Exploring a nanobody interface on a DUF1871 protein

The target is a DUF1871 domain-containing protein from Planctomycetaceae, possibly just one domain of it. The site is mostly helical, running from R38 to S67 with a short loop at G50 to Q52. It includes basic R38 and K45, acidic E55 and D58, and greasy side chains such as L46, L49 and Y59.

The target sequence: MKLNIENRKYEFVLRSLHERWDPIGIYSEDAPYDEYARYASGVIKLLELGSQVNEIYDYLFSVETLSIGLKGDPKRTLEFAEWIKDSYSDEFK

The starting nanobody, our first lead: QVQLQESGGGLVQPGGSLRLSCTASESIIRIYLMGWYRQISGKERELVARIFTGSGSTDYSDSVKGRFTITRDNTKNTVYLQMNSLKRGDTAVYYCNALVETRYEIDLIWGQGTQVTVSS

A model of the two together, with the target as the first chain:
Amino acid sequence: MKLNIENRKYEFVLRSLHERWDPIGIYSEDAPYDEYARYASGVIKLLELGSQVNEIYDYLFSVETLSIGLKGDPKRTLEFAEWIKDSYSDEFK
Amino acid sequence: QVQLQESGGGLVQPGGSLRLSCTASESIIRIYLMGWYRQISGKERELVARIFTGSGSTDYSDSVKGRFTITRDNTKNTVYLQMNSLKRGDTAVYYCNALVETRYEIDLIWGQGTQVTVSS
Repeated sequence: MKLNIENRKYEFVLRSLHERWDPIGIYSEDAPYDEYARYASGVIKLLELGSQVNEIYDYLFSVETLSIGLKGDPKRTLEFAEWIKDSYSDEFK
Repeated sequence: QVQLQESGGGLVQPGGSLRLSCTASESIIRIYLMGWYRQISGKERELVARIFTGSGSTDYSDSVKGRFTITRDNTKNTVYLQMNSLKRGDTAVYYCNALVETRYEIDLIWGQGTQVTVSS
């Protein structure tokens, strides 16, 4: 069973935001993937532009502090930005 | 519907200067970044400069460092590209882009482009 490539990219990033970034701390196996859904497209657009890690980081940190309203965790967010750039490239070449 | 309006392109001699501007229209909750890309004829679109609105961080391609400066008007949804010491190799269509948040979505939008021609 195959989804089109765009749907697979969206679902990959959406799950990654909840499972591996999760700045609010709401992820559990029973939780829906809806808290960070609106931010997934921005991550994909930056990845598809060939953005560097610091650029993905700047976007996510702005989401964390300005859109979500948290203090922000620079270390976690940078580590996630590094991870998603590498993993997205590996997953979708 | 967010649109980007570019202006400032034109014909200039080598060594001259131009200033491009780009204004995002419409209701926008937040702009995450604005930038300039260019497409030199026969080549792929490449980064020229961009600015992240939260951090104020800027990024420049190596080919324009020291000659081009990106700035943002904090009171408007406007970004500028000051292009000094222009060379024939800078001839291209220059595109503004922005990663914007509206109440419905976050999207990367592009302008229609403005031609810069450096020729004697």

Residues are numbered sequentially along each chain, with no antibody scheme. Every structure and every effect described here comes from computer prediction rather than measurement.

Is Y32→R/F52→Y/L99→V/D107→H a predicted upgrade? The binder's Y32, in CDR1, rests on target Y59, S62 and V63, and F52, in CDR2, on target E55 and D58. In CDR3, L99 meets target G42, L46 and Y59, while D107 pairs with target K45. No, it is a large downgrade, with no reliable pose. Losing both packing and a salt bridge may be too much, though no one substitution can be blamed.

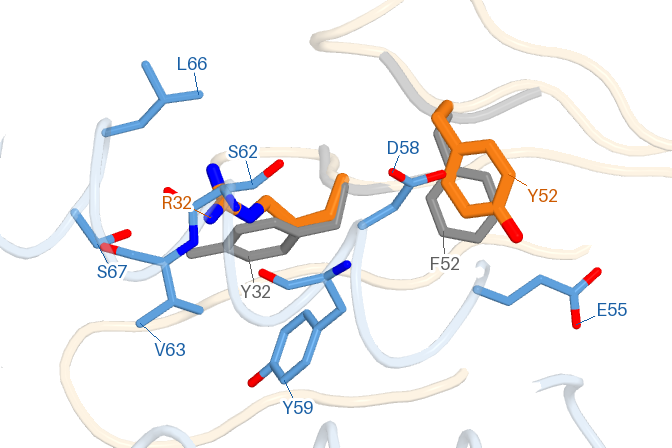
Y32→R/F52→Y laid onto the lead's pose near target E55, D58 and Y59, with old side chains gray, new ones orange and target residues blue. The close-ups each come from a single predicted structure, whose polar contacts are dashed; a bond that most other predictions lack is treated as absent in the text.

What does L108→W do to the modelled strength of the complex? This CDR3 leucine lies against target K45 and L49. The substitution weakens it sharply. Tryptophan keeps both neighbors, and binder F52 gains contact with target L46, so the bulky ring may be shifting how the nanobody sits.

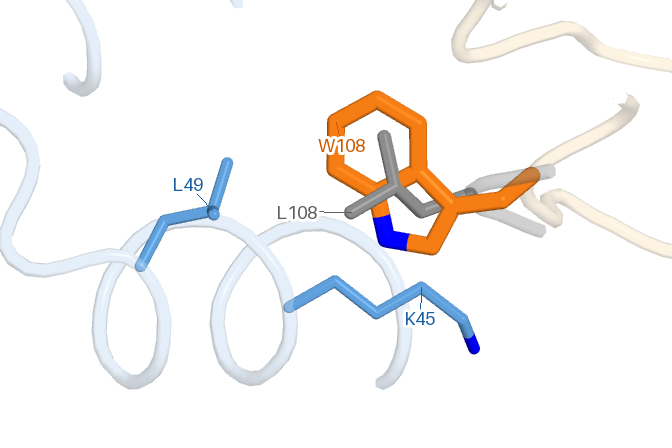
L108→W beside target K45 and L49.

Does S57→K strengthen predicted binding? This CDR2 serine only grazes target D58. No, binding is expected to get weaker. Lysine also just brushes D58, so it seems to add charge without finding a partner.

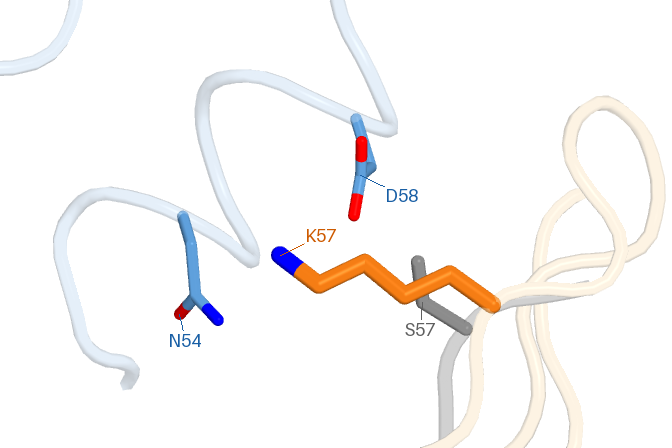
S57→K near target N54 and D58.

Assume R50→Q/F52→Y/G54→A/S55→I is introduced in CDR2. Is binding predicted to drop? Binder R50 forms a salt bridge with target E55, F52 leans on target E55 and D58, and G54 and S55 skim target S62 and D58, respectively. Yes, it is predicted to drop steeply, and the model cannot place the nanobody with confidence. Four neighboring substitutions may distort the loop, but their effects cannot be separated.

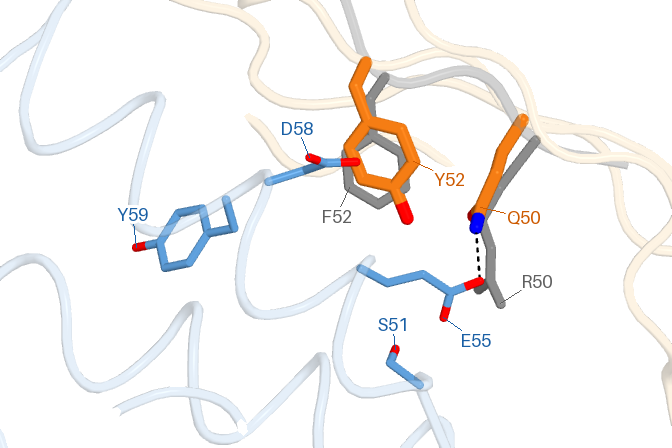
F52→Y and R50→Q with target S51, E55, D58 and Y59.

Is S57→R a predicted upgrade? Again, the binder's serine makes only passing contact with target D58. No, it is a downgrade, even though arginine lies against target N54 and forms a salt bridge with D58. The contacts don't explain this. Perhaps a long, charged side chain here costs more in lost water and freedom of movement than it recovers.

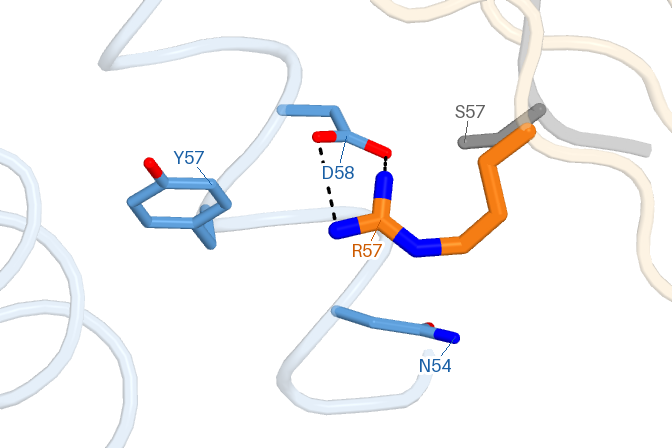
S57→R with target N54, Y57 and D58.

What does R50→G/F52→T/N97→Y/R103→Q do to the modelled strength of the complex? Binder R50 pairs with target E55, and F52 covers target E55 and D58. In CDR3, N97 and R103 graze target L49 and R38, respectively. The combination strengthens it, and this mutant becomes the current lead.

The binder's G50 has no lasting contact, but T52 keeps the old packing and adds a hydrogen bond to target D58, while Y97 settles against target L49. Elsewhere, binder Y37 bonds to the backbone of target L49, the backbone of binder S55 bonds to target D58, and binder L99 reaches target K45. A small hydroxyl side chain plausibly suits this acidic patch, though the credit belongs to the set.

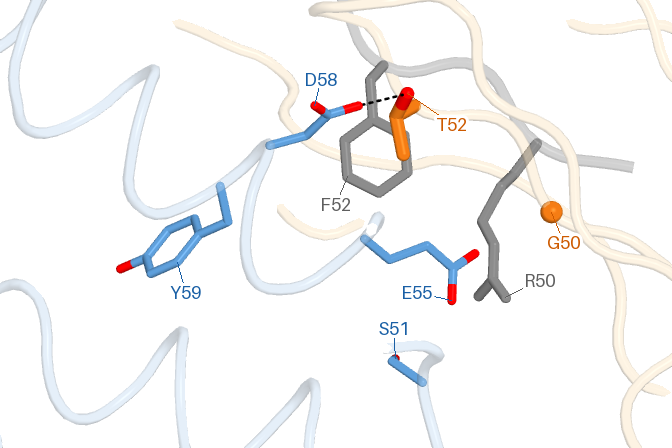
F52→T and R50→G with target S51, E55, D58 and Y59.

Does T52→F/Q103→P strengthen predicted binding? The lead's T52 hydrogen-bonds to target D58, and Q103 hardly meets target R38. No, binding is expected to get weaker. Phenylalanine still packs against target E55 and D58 but cannot make the hydrogen bond, and the recently gained contacts of binder S55 and L99 disappear. That fits a preference for threonine, although proline, still only brushing R38, could also be straining CDR3.

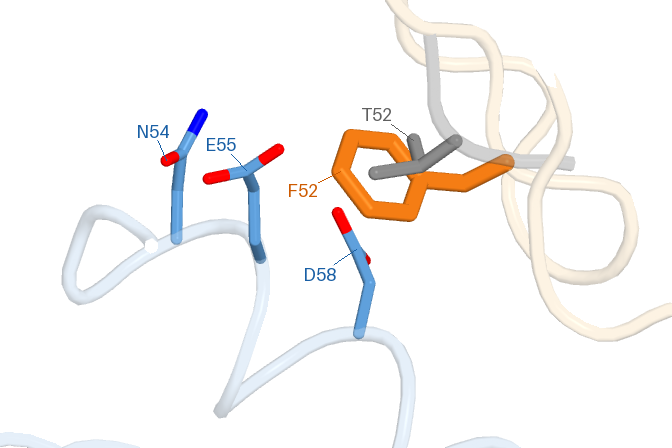
T52→F with target N54, E55 and D58.

Assume G50→R/G54→R is introduced. Is binding predicted to drop? Neither CDR2 glycine holds a steady contact with the target. No, it is predicted to rise, and this mutant takes over as the current lead.

The restored R50 pairs with target E55 and bonds to the backbone of target L49 and G50. Binder R54 lies along target D58 and F61, forming a salt bridge with D58. Giving each acid a positive partner probably outweighs the loss of the hydrogen bonds from binder Y37 and the S55 backbone, and of Y97's packing. Neither arginine is tested alone.

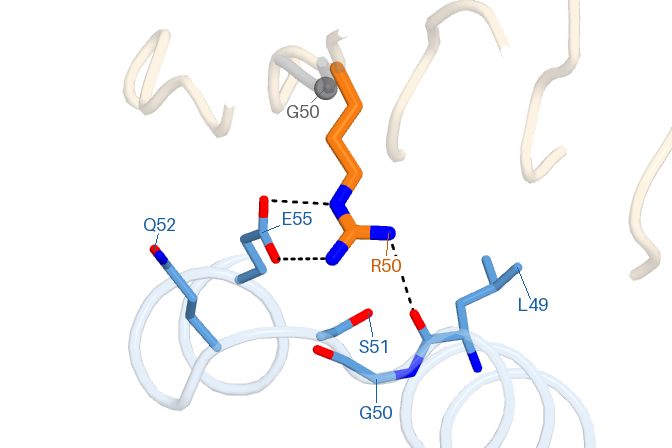
G50→R with target L49, G50, S51, Q52 and E55.

Is Y97→V a predicted upgrade? In the current lead, this tyrosine at the base of CDR3 only skims target L49. Yes, it is an upgrade, and valine is carried forward. It has no steady target contact, and binder R50 loses some of its own, so the contacts offer no explanation. Valine favors beta strands and may support the loop's base better.

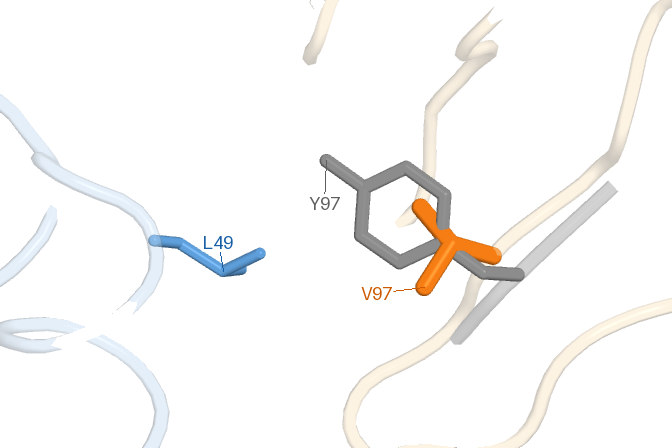
Y97→V near target L49.

What does T53→S do to the modelled strength of the complex? This CDR2 threonine has no regular partner on the target. Nothing notable happens, and the lead keeps threonine. Serine finds no partner either, so the missing methyl group seems to matter little.

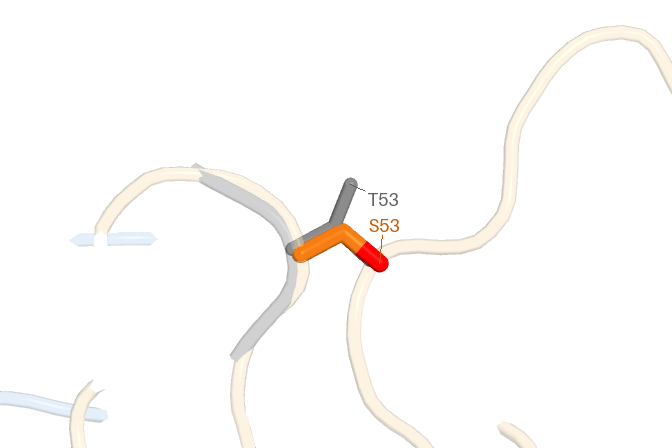
T53→S, with no target residue close enough to draw.

Does S57→H strengthen predicted binding? The binder's serine now brushes target N54 and D58. No, binding is expected to stay about the same, and serine remains. Histidine hydrogen-bonds to target Q52 and rests on N54. Binder E101 gains a bond to target S67, while binder L99 loses touch with target K45. A mostly neutral ring may be easier to accommodate than lysine or arginine, though those were tried on an earlier lead.

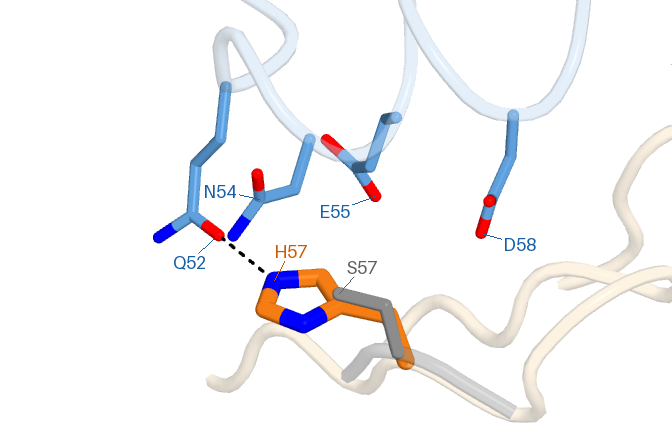
S57→H with target Q52, N54, E55 and D58.

Assume Q103→R is introduced. Is binding predicted to drop? This CDR3 glutamine scarcely reaches target R38. No, it is predicted to stay level, and the lead is unchanged. The returning arginine is just as peripheral, which suggests that R103→Q contributed little to the earlier gain.

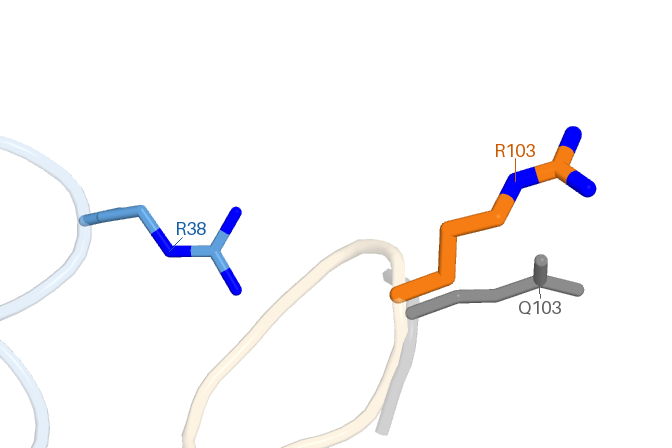
Q103→R near target R38.

Is T52→F/T53→S/R54→G/I106→V a predicted upgrade? Binder T52 and R54 both engage target D58, while T53 stands clear. In CDR3, I106 sits against target Y39 and Y59 and makes a backbone hydrogen bond with target S41. No, it is a large downgrade.

Valine keeps those contacts and adds target R38 and G42. However, F52 and G54 give up the hydrogen bond and salt bridge to target D58, and binder L99 slips off target G42 and K45. The weakened hold on D58 is a likely cause, despite new hydrogen bonds elsewhere, but it is not isolated.

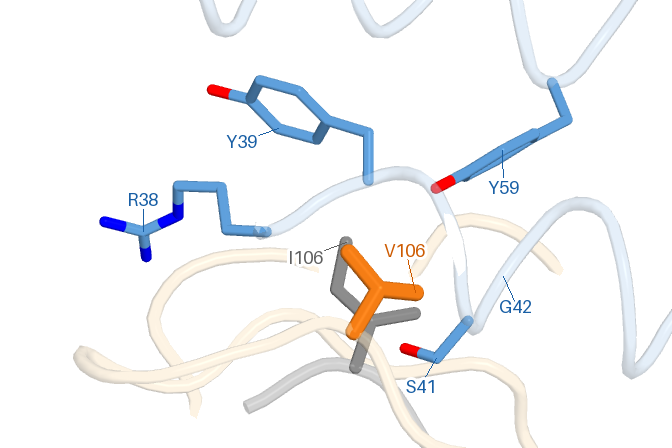
I106→V with target R38, Y39, S41, G42 and Y59.

What does Y32→L/L99→I/T102→I/I106→R do to the modelled strength of the complex? Binder Y32, L99 and I106 surround target Y59, and T102 makes a backbone hydrogen bond with target R38. The combination weakens it severely, leaving no trustworthy pose. Reshaping this cluster while putting a charge into it probably spoils the fit, though the individual effects are unknown.

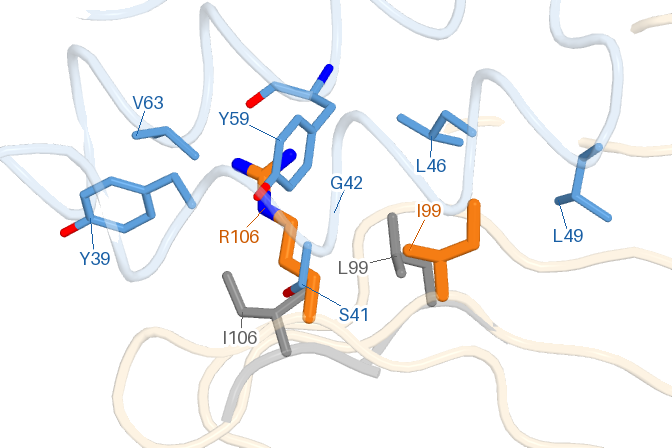
I106→R and L99→I laid onto the lead's pose, with target Y39, G42, L46 and Y59 among the residues drawn.

Does S55→K/E101→L strengthen predicted binding? Binder S55 now hydrogen-bonds to target D58, and E101, in CDR3, forms a salt bridge with target R38. No, binding is expected to get much weaker, and no dependable pose emerges. Leucine cannot pair with arginine and lysine is far longer than serine, so either could be responsible.

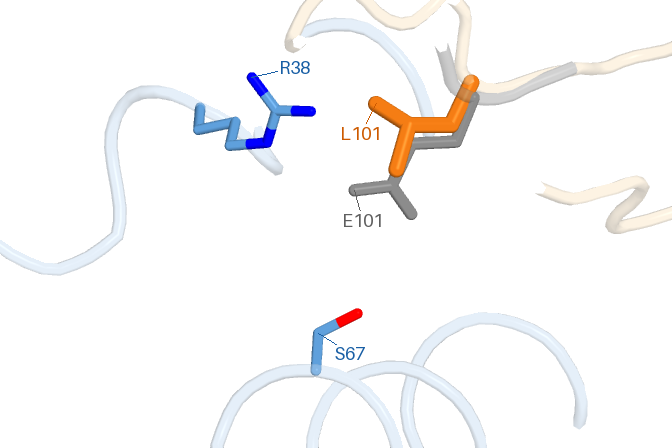
E101→L laid onto the lead's pose, with target R38 and S67.

Assume S55→K/L99→I is introduced. Is binding predicted to drop? Binder S55 bonds to target D58, while L99 nestles among target G42, K45, L46 and Y59. Yes, it is predicted to drop sharply.

Lysine merely leans on target D58, and isoleucine retains only target L46. Binder D107 also loses its salt bridge to target K45, and binder L33 and R54 lose packing. Isoleucine branches closer to the backbone than leucine and may fit poorly, but S55→K appears in both of these weakened double mutants and could share the blame.

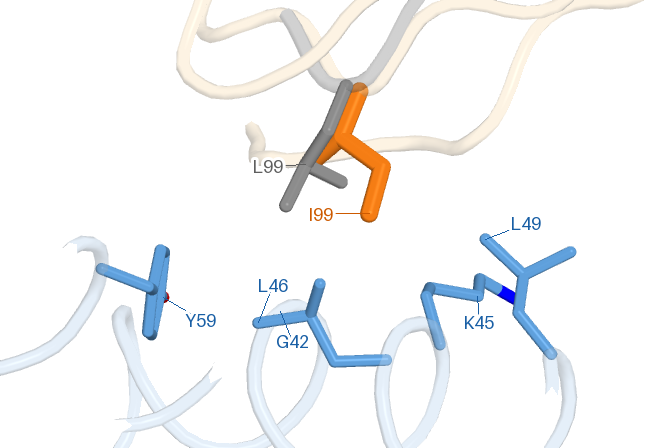
L99→I with target G42, K45, L46, L49 and Y59.

The best design is the lead that emerged from Y97→V. It differs from the start by F52→T/G54→R/N97→V/R103→Q, has a confidently modelled interface, and is predicted to bind far better.

Its sequence: QVQLQESGGGLVQPGGSLRLSCTASESIIRIYLMGWYRQISGKERELVARITTRSGSTDYSDSVKGRFTITRDNTKNTVYLQMNSLKRGDTAVYYCVALVETQYEIDLIWGQGTQVTVSS

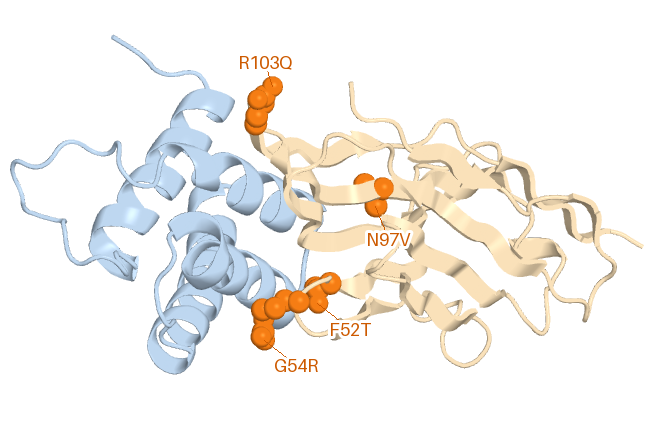
The whole final complex, with the target pale blue, the binder pale orange and the side chains that differ from the start as orange spheres.

For this target, the predictions favor a nonpolar center ringed by matched charges. Binder Y32, L99 and I106 gather around target Y59, while Y37 and L108 cover target L49. Around them, binder E101 and D107 answer target R38 and K45. On the acidic side, the favored arrangement is binder R50 facing target E55, with R54 and the small hydroxyl side chains of T52 and S55 meeting target D58. Many of these preferences rest on modelled contacts and grouped substitutions.

Single substitutions favor valine over tyrosine at binder position 97 and suggest some freedom at 53 and 103. They argue against tryptophan at 108 and against lysine or arginine at 57, even when a new salt bridge forms. More tentatively, the predictions favor avoiding beta-branched residues at 99, lysine at 55 and a return to phenylalanine at 52.